The target is IsdG, a heme-degrading monooxygenase from bacteria of the order Bacillales.

Target sequence: MITVTNRMHVKKGMGEKMAPMFTKPGPLQTFEGFHRVEVLVSTQFEDYDEMNVVMYWDNEQSFGAWRESDAFKQAHKRPDGGEPNPDSPMIKSQNIIAKVVAEISK

The starting design is a helical minibinder of 76 residues: MTELQRLQKEAEELYKEFVKKLPQFDVEFMIIPYNMMAERFNQVESGELDSPEDKAILKEFLEETISILKEMLASA

This is the structural model for those sequences.
């Protein structure tokens, strides 16, 4: 079991408002090895909310199949007329892959 | 025009304005949610998704997207 986390800084007050958009039913649920997605929001910071979109996958191979898919490419398609800013702050988004190595539950 | 088509048209118009007016890091946060909503609309329009439940989920997604885009534009 691995997690793939997209860690984001969002405008104060927007984390909980945006969260449902990341948990809508969609093609992600049809991929073999996908378990769940959850959205974590921390409001403890003064200037931003921290929003973590956490996916759970069997392994990196199953996540890799999603990442190479047409569904993934469509979700990341940039809008027409928008220009990427190469100096965009990286602190606004970070992708973290981790192995779940221990767990206790009720 | 159906209700879903009107909502999609409104969402698209707001998104174009949002992309034009807001800072790039704000735009980047909305790319994935907006694209997922737009693809779901295409699936409903094509008949790939056609249940009342699928349409209700899309309506909620559209309304949430519109609300967020309006709020971000108002704070610009």
């Amino acid at each position: 079991m691995i997690t793939v986390t997209n860690r984001m800084h969002v405008k104060k007050g927007m984390g909980e408002k945006m969260a449902p958009m990341f948990t809508k039913p969609g093609p992600l649920q049809t991929f073999e090895g996908f378990h769940r997605v959850e959205v974590l929001v921390s409001t403890q910071f003064e200037d931003y909310d921290e929003m973590n979109v956490v996916m759970y996958w069997d392994n990196e191979q199953s996540f890799g199949a999603w990442r190479e898919s047409d569904a993934f490419k469509q979700a990341h398609k940039r809008p027409d007329g928008g220009e990427p800013n190469p100096d965009s702050p990286m602190i606004k988004s970070q992708n973290i892959i981790a192995k779940v190595v221990a767990e206790i539950s009720k | 025009m159906t209700e879903l088509q009107r909502l999609q048209k409104e969402a698209e118009e707001l998104y174009k304005e949002f992309v034009k007016k807001l800072p790039q890091f704000d735009v980047e946060f909305m790319i994935i949610p907006y694209n997922m909503m737009a693809e779901r609309f295409n699936q409903v329009e094509s008949g790939e998704l056609d249940s009342p439940e699928d349409k209700a989920i899309l309506k909620e997604f559209l309304e949430e997207t519109i609300s967020i885009l309006k709020e971000m534009l108002a704070s610009a």

The site on IsdG includes a nonpolar stretch around Met14, Met18, Met21 and Phe22, bordered by Lys17 and Lys24. It also takes in the strand around His9 and the segment from Ala75 to Pro79. The binder meets it mainly with its second and third helices.

All structures and binding outcomes here are computed predictions, not measurements. Each variant is made from, and compared with, the best binder so far, called the parent sequence.

## Position 32

Ile32, in the binder's second helix, rests against the target's Ala75 and His76. What does Ile32→Tyr do?

It is predicted to strengthen binding and joins the parent sequence. Tyrosine keeps those neighbors and also reaches the target's Phe22, while the binder's Met36 meets target Pro27. The larger ring probably fills space that isoleucine leaves open.

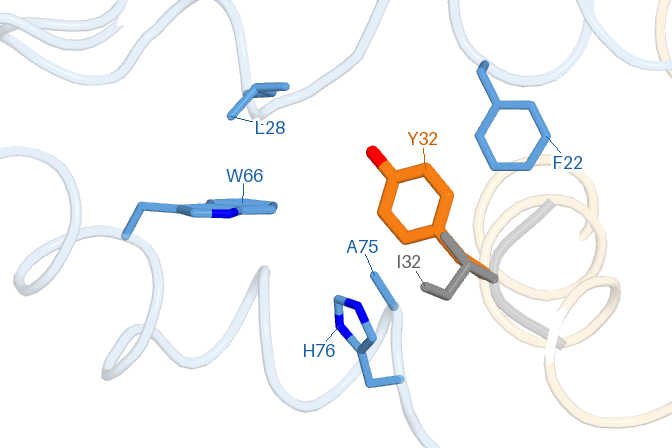
Ile32→Tyr, with the old side chain gray, the new one orange, and target residues, including Phe22, Ala75 and His76, blue. The close-ups each come from a single predicted structure, whose polar contacts are dashed; only those that persist from model to model count as bonds in the text.

## Position 68

In the third helix, the binder's Ile68 touches Met14, Lys17 and Met18 of IsdG. How does Ile68→Val fare?

Predicted binding is improved, and the mutation is kept. Valine retains these contacts and adds the target's Met21, which suggests that a smaller branched side chain lets the helix settle more comfortably against the methionines.

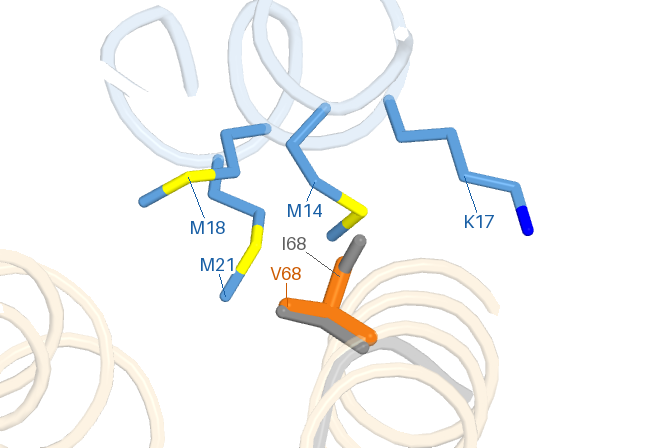
Ile68→Val beside the target's Met14, Lys17, Met18 and Met21.

## Position 61

The binder's Phe61 lies against the target's Met21 and Lys24. What follows from Phe61→Leu?

This variant is predicted to weaken binding, so phenylalanine stays. Leucine still touches Lys24 but loses Met21. The aromatic ring seems to span a gap that a smaller hydrophobic group cannot.

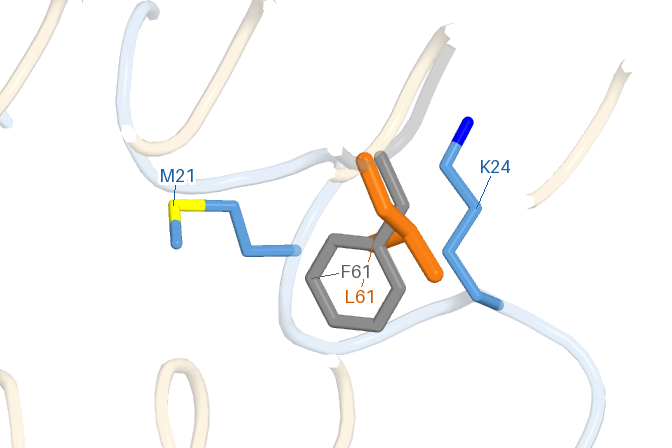
Phe61→Leu with the target's Met21 and Lys24.

## Position 64

Glu64 of the binder forms a salt bridge with the target's Lys24. Does Glu64→Asp make a difference?

Predicted binding is reduced, and glutamate is retained. Aspartate also forms the salt bridge, so that contact alone does not explain the result. The shorter side chain may reach the lysine with poorer geometry.

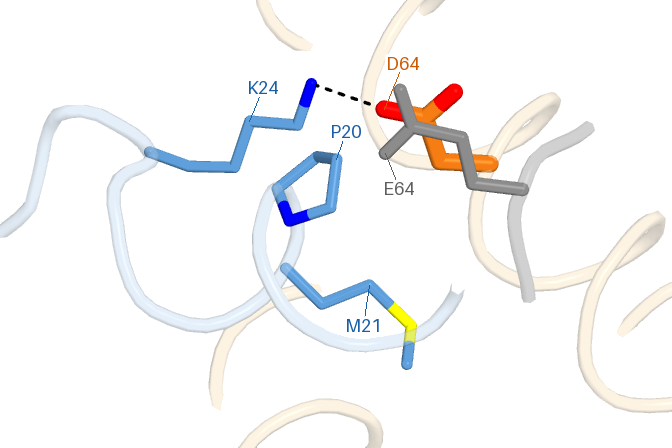
Glu64→Asp near the target's Pro20, Met21 and Lys24.

## Position 35

From the second helix, the binder's Asn35 hydrogen-bonds to the target backbone at Gln74, Ala75 and Lys77. What is the effect of Asn35→Tyr?

It is predicted to weaken binding greatly and is dropped. The binder can no longer be placed reliably on the target. A bulky ring probably cannot fit where the small amide sits or reproduce its hydrogen bonds.

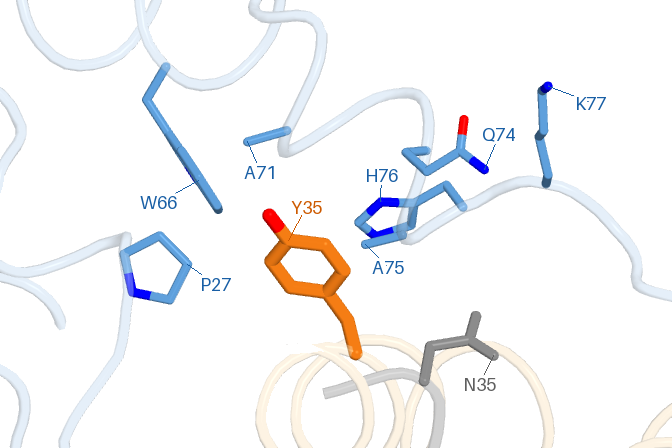
Asn35→Tyr alongside the target's Gln74, Ala75, His76 and Lys77.

## Position 60

The binder's Glu60, in the third helix, also pairs with the target's Lys24. What happens with Glu60→Arg?

Predicted binding is sharply reduced, so the parent sequence stands. Arginine puts a positive charge close to the lysine, likely turning an attraction into a repulsion.

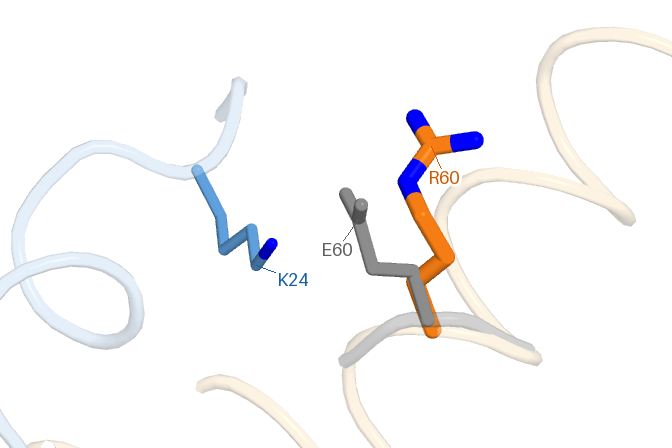
Glu60→Arg and the target's Lys24.

## Position 71

Farther along that helix, Glu71 touches the target's Met14 and makes a salt bridge with its Lys17. How does Glu71→Lys compare?

The mutation is predicted to weaken binding by a wide margin and is set aside. Lysine still lies against both target residues, but the salt bridge is gone. Complementary charge appears to matter more here than simple contact.

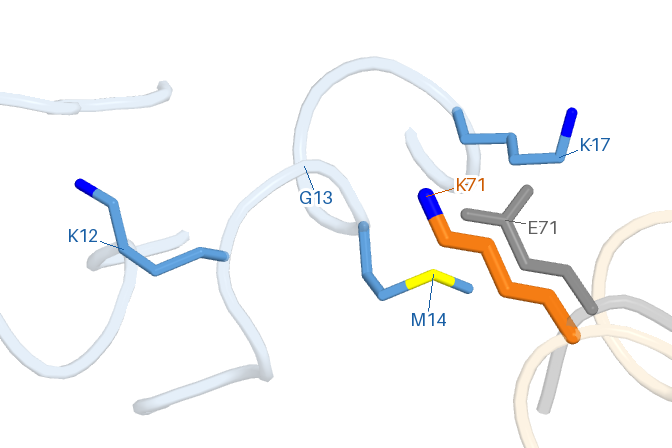
Glu71→Lys near the target's Met14 and Lys17.

## Position 31

Ile31, in the binder's second helix, contacts the target's His76, Arg78 and Pro79. What comes of Ile31→Val?

Predicted binding is reduced, and isoleucine remains. Of these partners, valine reaches only His76. The carbon it lacks probably helps bridge the distance to the target's loop.

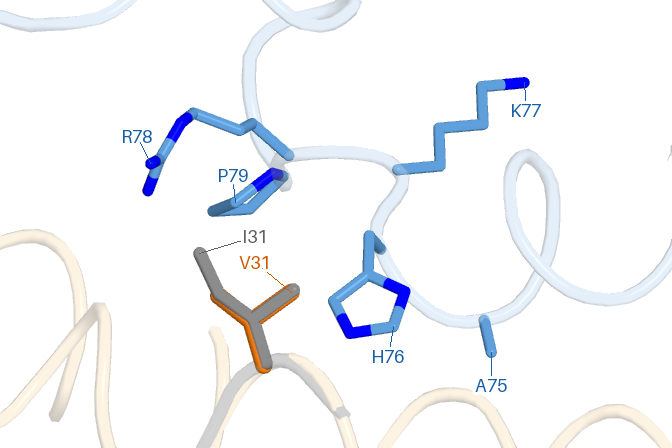
Ile31→Val with the target segment from Ala75 to Pro79.

## Position 33

The binder's Pro33 sits in the second helix against the target's Met21 and Phe22. How does the complex respond to Pro33→Phe?

Predicted binding is greatly reduced, and the variant is discarded. No dependable arrangement of the complex emerges, so the new contacts are unknown. Proline may fit a space too tight for phenylalanine, or its rigid ring may shape the local backbone.

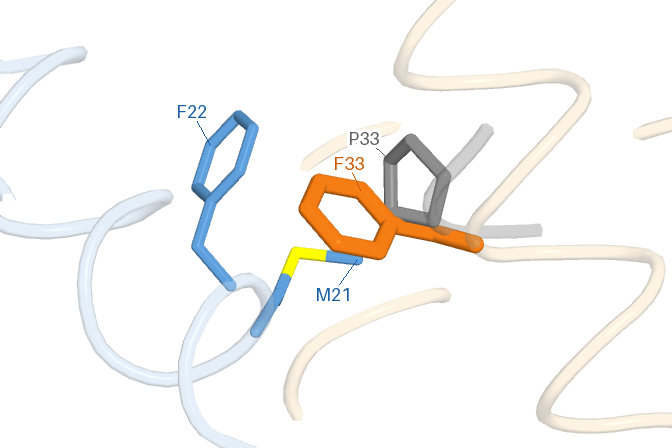
Pro33→Phe beside the target's Met21 and Phe22.

## Position 65

Thr65, in the binder's third helix, touches the target's Met21. What does Thr65→Trp bring?

It is predicted to weaken binding severely, so threonine stays. Tryptophan still meets Met21, but the binder shifts. Some contacts form elsewhere while others break, including the one between binder Val19 and target Pro79. The large indole likely pushes the interface out of alignment.

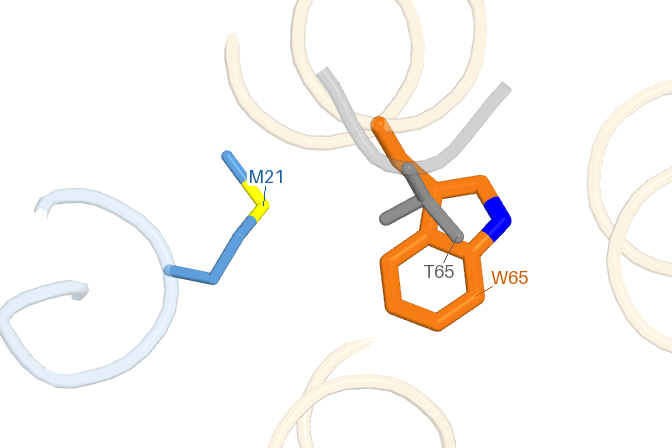
Thr65→Trp and the target's Met21.

## Position 19

In the binder's first helix, Val19 leans on the target's Pro79. What is the result of Val19→Ser?

With serine, predicted binding is reduced, and the parent sequence keeps valine. Serine remains in contact with Pro79, but a small polar group is presumably a poorer partner for the nonpolar ring.

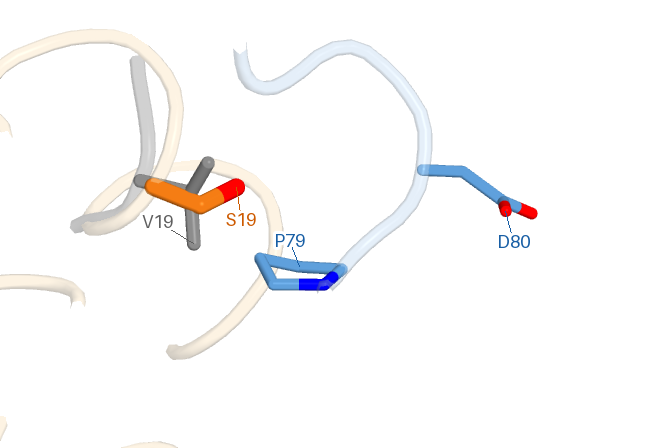
Val19→Ser near the target's Pro79 and Asp80.

## Position 31 again

The binder's Ile31 still lies against His76, Arg78 and Pro79 of IsdG. Where does Ile31→Leu lead?

Leucine is predicted to weaken binding and is not adopted. It holds on to His76 and Arg78 but, like valine, misses Pro79. Since leucine and isoleucine are the same size, the shape needed to reach that proline seems to be what counts.

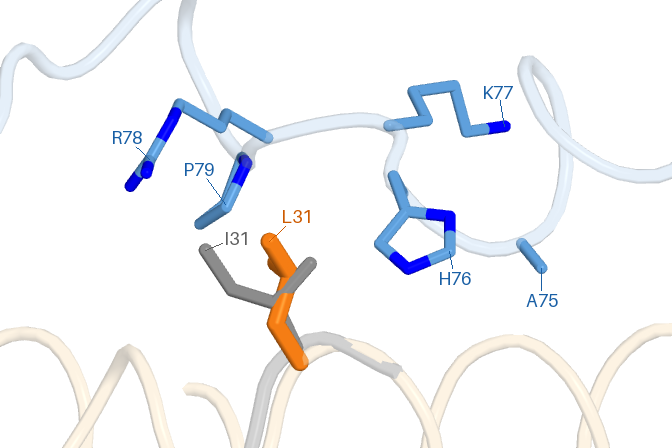
Ile31→Leu beside the target's His76, Arg78 and Pro79.

## Position 30

Met30, in the binder's second helix, contacts the target's Met21. How does Met30→Phe turn out?

Predicted binding is reduced, so methionine is retained. The ring touches both Met18 and Met21 of the target, and nearby binder residues gain some contacts and lose others. These changes offer no clear explanation, and they show that added contact need not mean a better fit.

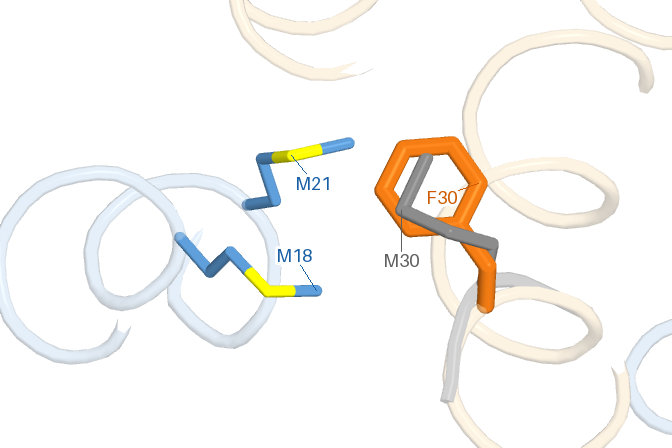
Met30→Phe with the target's Met18 and Met21.

## Position 29

Next door, the binder's Phe29 meets the target's Met8, His9, Val10 and Lys92. What effect does Phe29→Ile have?

This mutation is predicted to strengthen binding and is carried forward. Isoleucine keeps Met8, gives up the other partners and picks up the target's Met18. A compact aliphatic group may nestle between these methionines better than a broad ring.

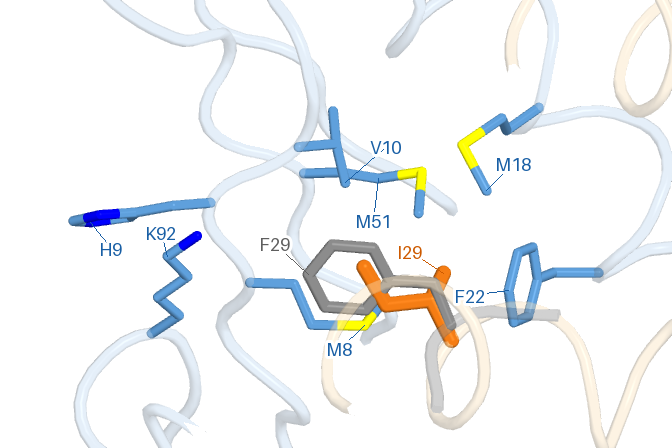
Phe29→Ile among the target's Met8, His9, Val10, Met18 and Lys92.

## Positions 25 and 40

In the binder's second helix, Phe25 touches the target's His9, Pro89, Lys92 and Ser93 and has a backbone hydrogen bond to its Ser88. The binder's Arg40 hydrogen-bonds to the backbone of target Pro25. What do Phe25→Tyr and Arg40→Met do together?

Predicted binding is improved, and both enter the parent sequence. Tyr25 hydrogen-bonds to the target's His9 backbone and to Gln94, and lies against Met90 and Gln94. Met40 only grazes the target's Lys24 and Pro25. The new hydroxyl is a plausible contributor, but neither mutation is tested alone, so neither can be given the credit.

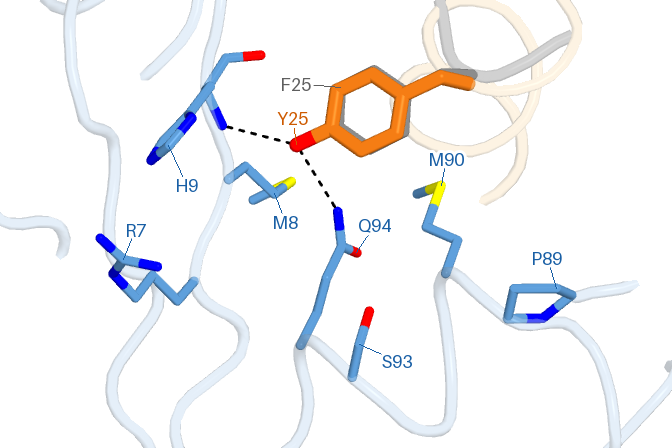
Phe25→Tyr with target residues including His9, Met90 and Gln94.

## Position 24

The binder's Gln24, also in the second helix, makes only glancing contact with the target's Arg78. What does Gln24→Glu do?

Predicted binding is essentially unchanged, and glutamine stays. Glutamate forms a salt bridge with Arg78, while the binder's Tyr25 loses its packing against target Gln94. These effects may cancel, or the new charge pair may be worth little in competition with water.

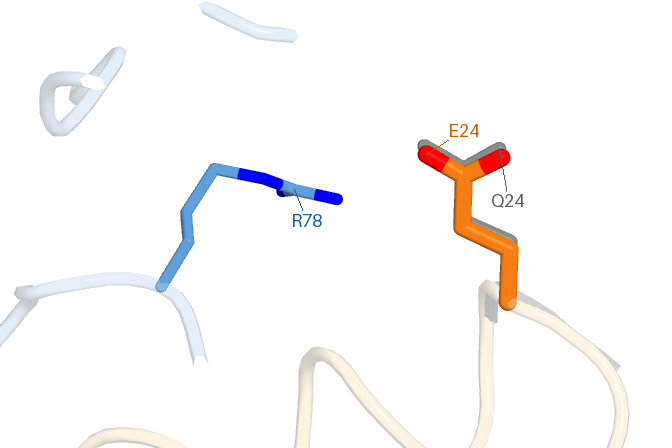
Gln24→Glu and the target's Arg78.

## What the predictions favor

The best design overall combines Ile32→Tyr, Ile68→Val, Phe29→Ile, Phe25→Tyr and Arg40→Met. Its predicted binding is greatly improved over the start, and its interface is modelled with confidence.

Final sequence: MTELQRLQKEAEELYKEFVKKLPQYDVEIMIYPYNMMAEMFNQVESGELDSPEDKAILKEFLEETISVLKEMLASA

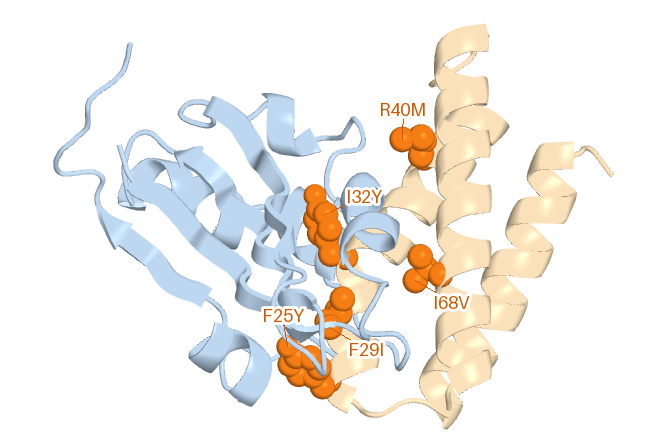
The final complex, with the target pale blue, the binder pale orange, and side chains that differ from the start as orange spheres.

Against the target's methionines and Phe22, the predictions favor closely fitted binder side chains: aromatic Tyr32 and Phe61 where reach seems needed, flexible Met30, and compact Ile29, Pro33, Thr65 and Val68. The target's Pro79 is best served by nonpolar partners, valine at binder position 19 and isoleucine at 31.

Around this core, they favor glutamates at binder positions 60, 64 and 71, facing the target's Lys24 and Lys17, and the small amide of Asn35 for hydrogen bonds to the target backbone. The binder's Tyr25 and Met40 are supported only as a pair.

The predictions argue most strongly against positive charge at binder positions 60 and 71 and bulky rings at 33, 35 and 65. They also disfavor phenylalanine at 30, serine at 19, valine or leucine at 31, and shorter side chains at 61 and 64.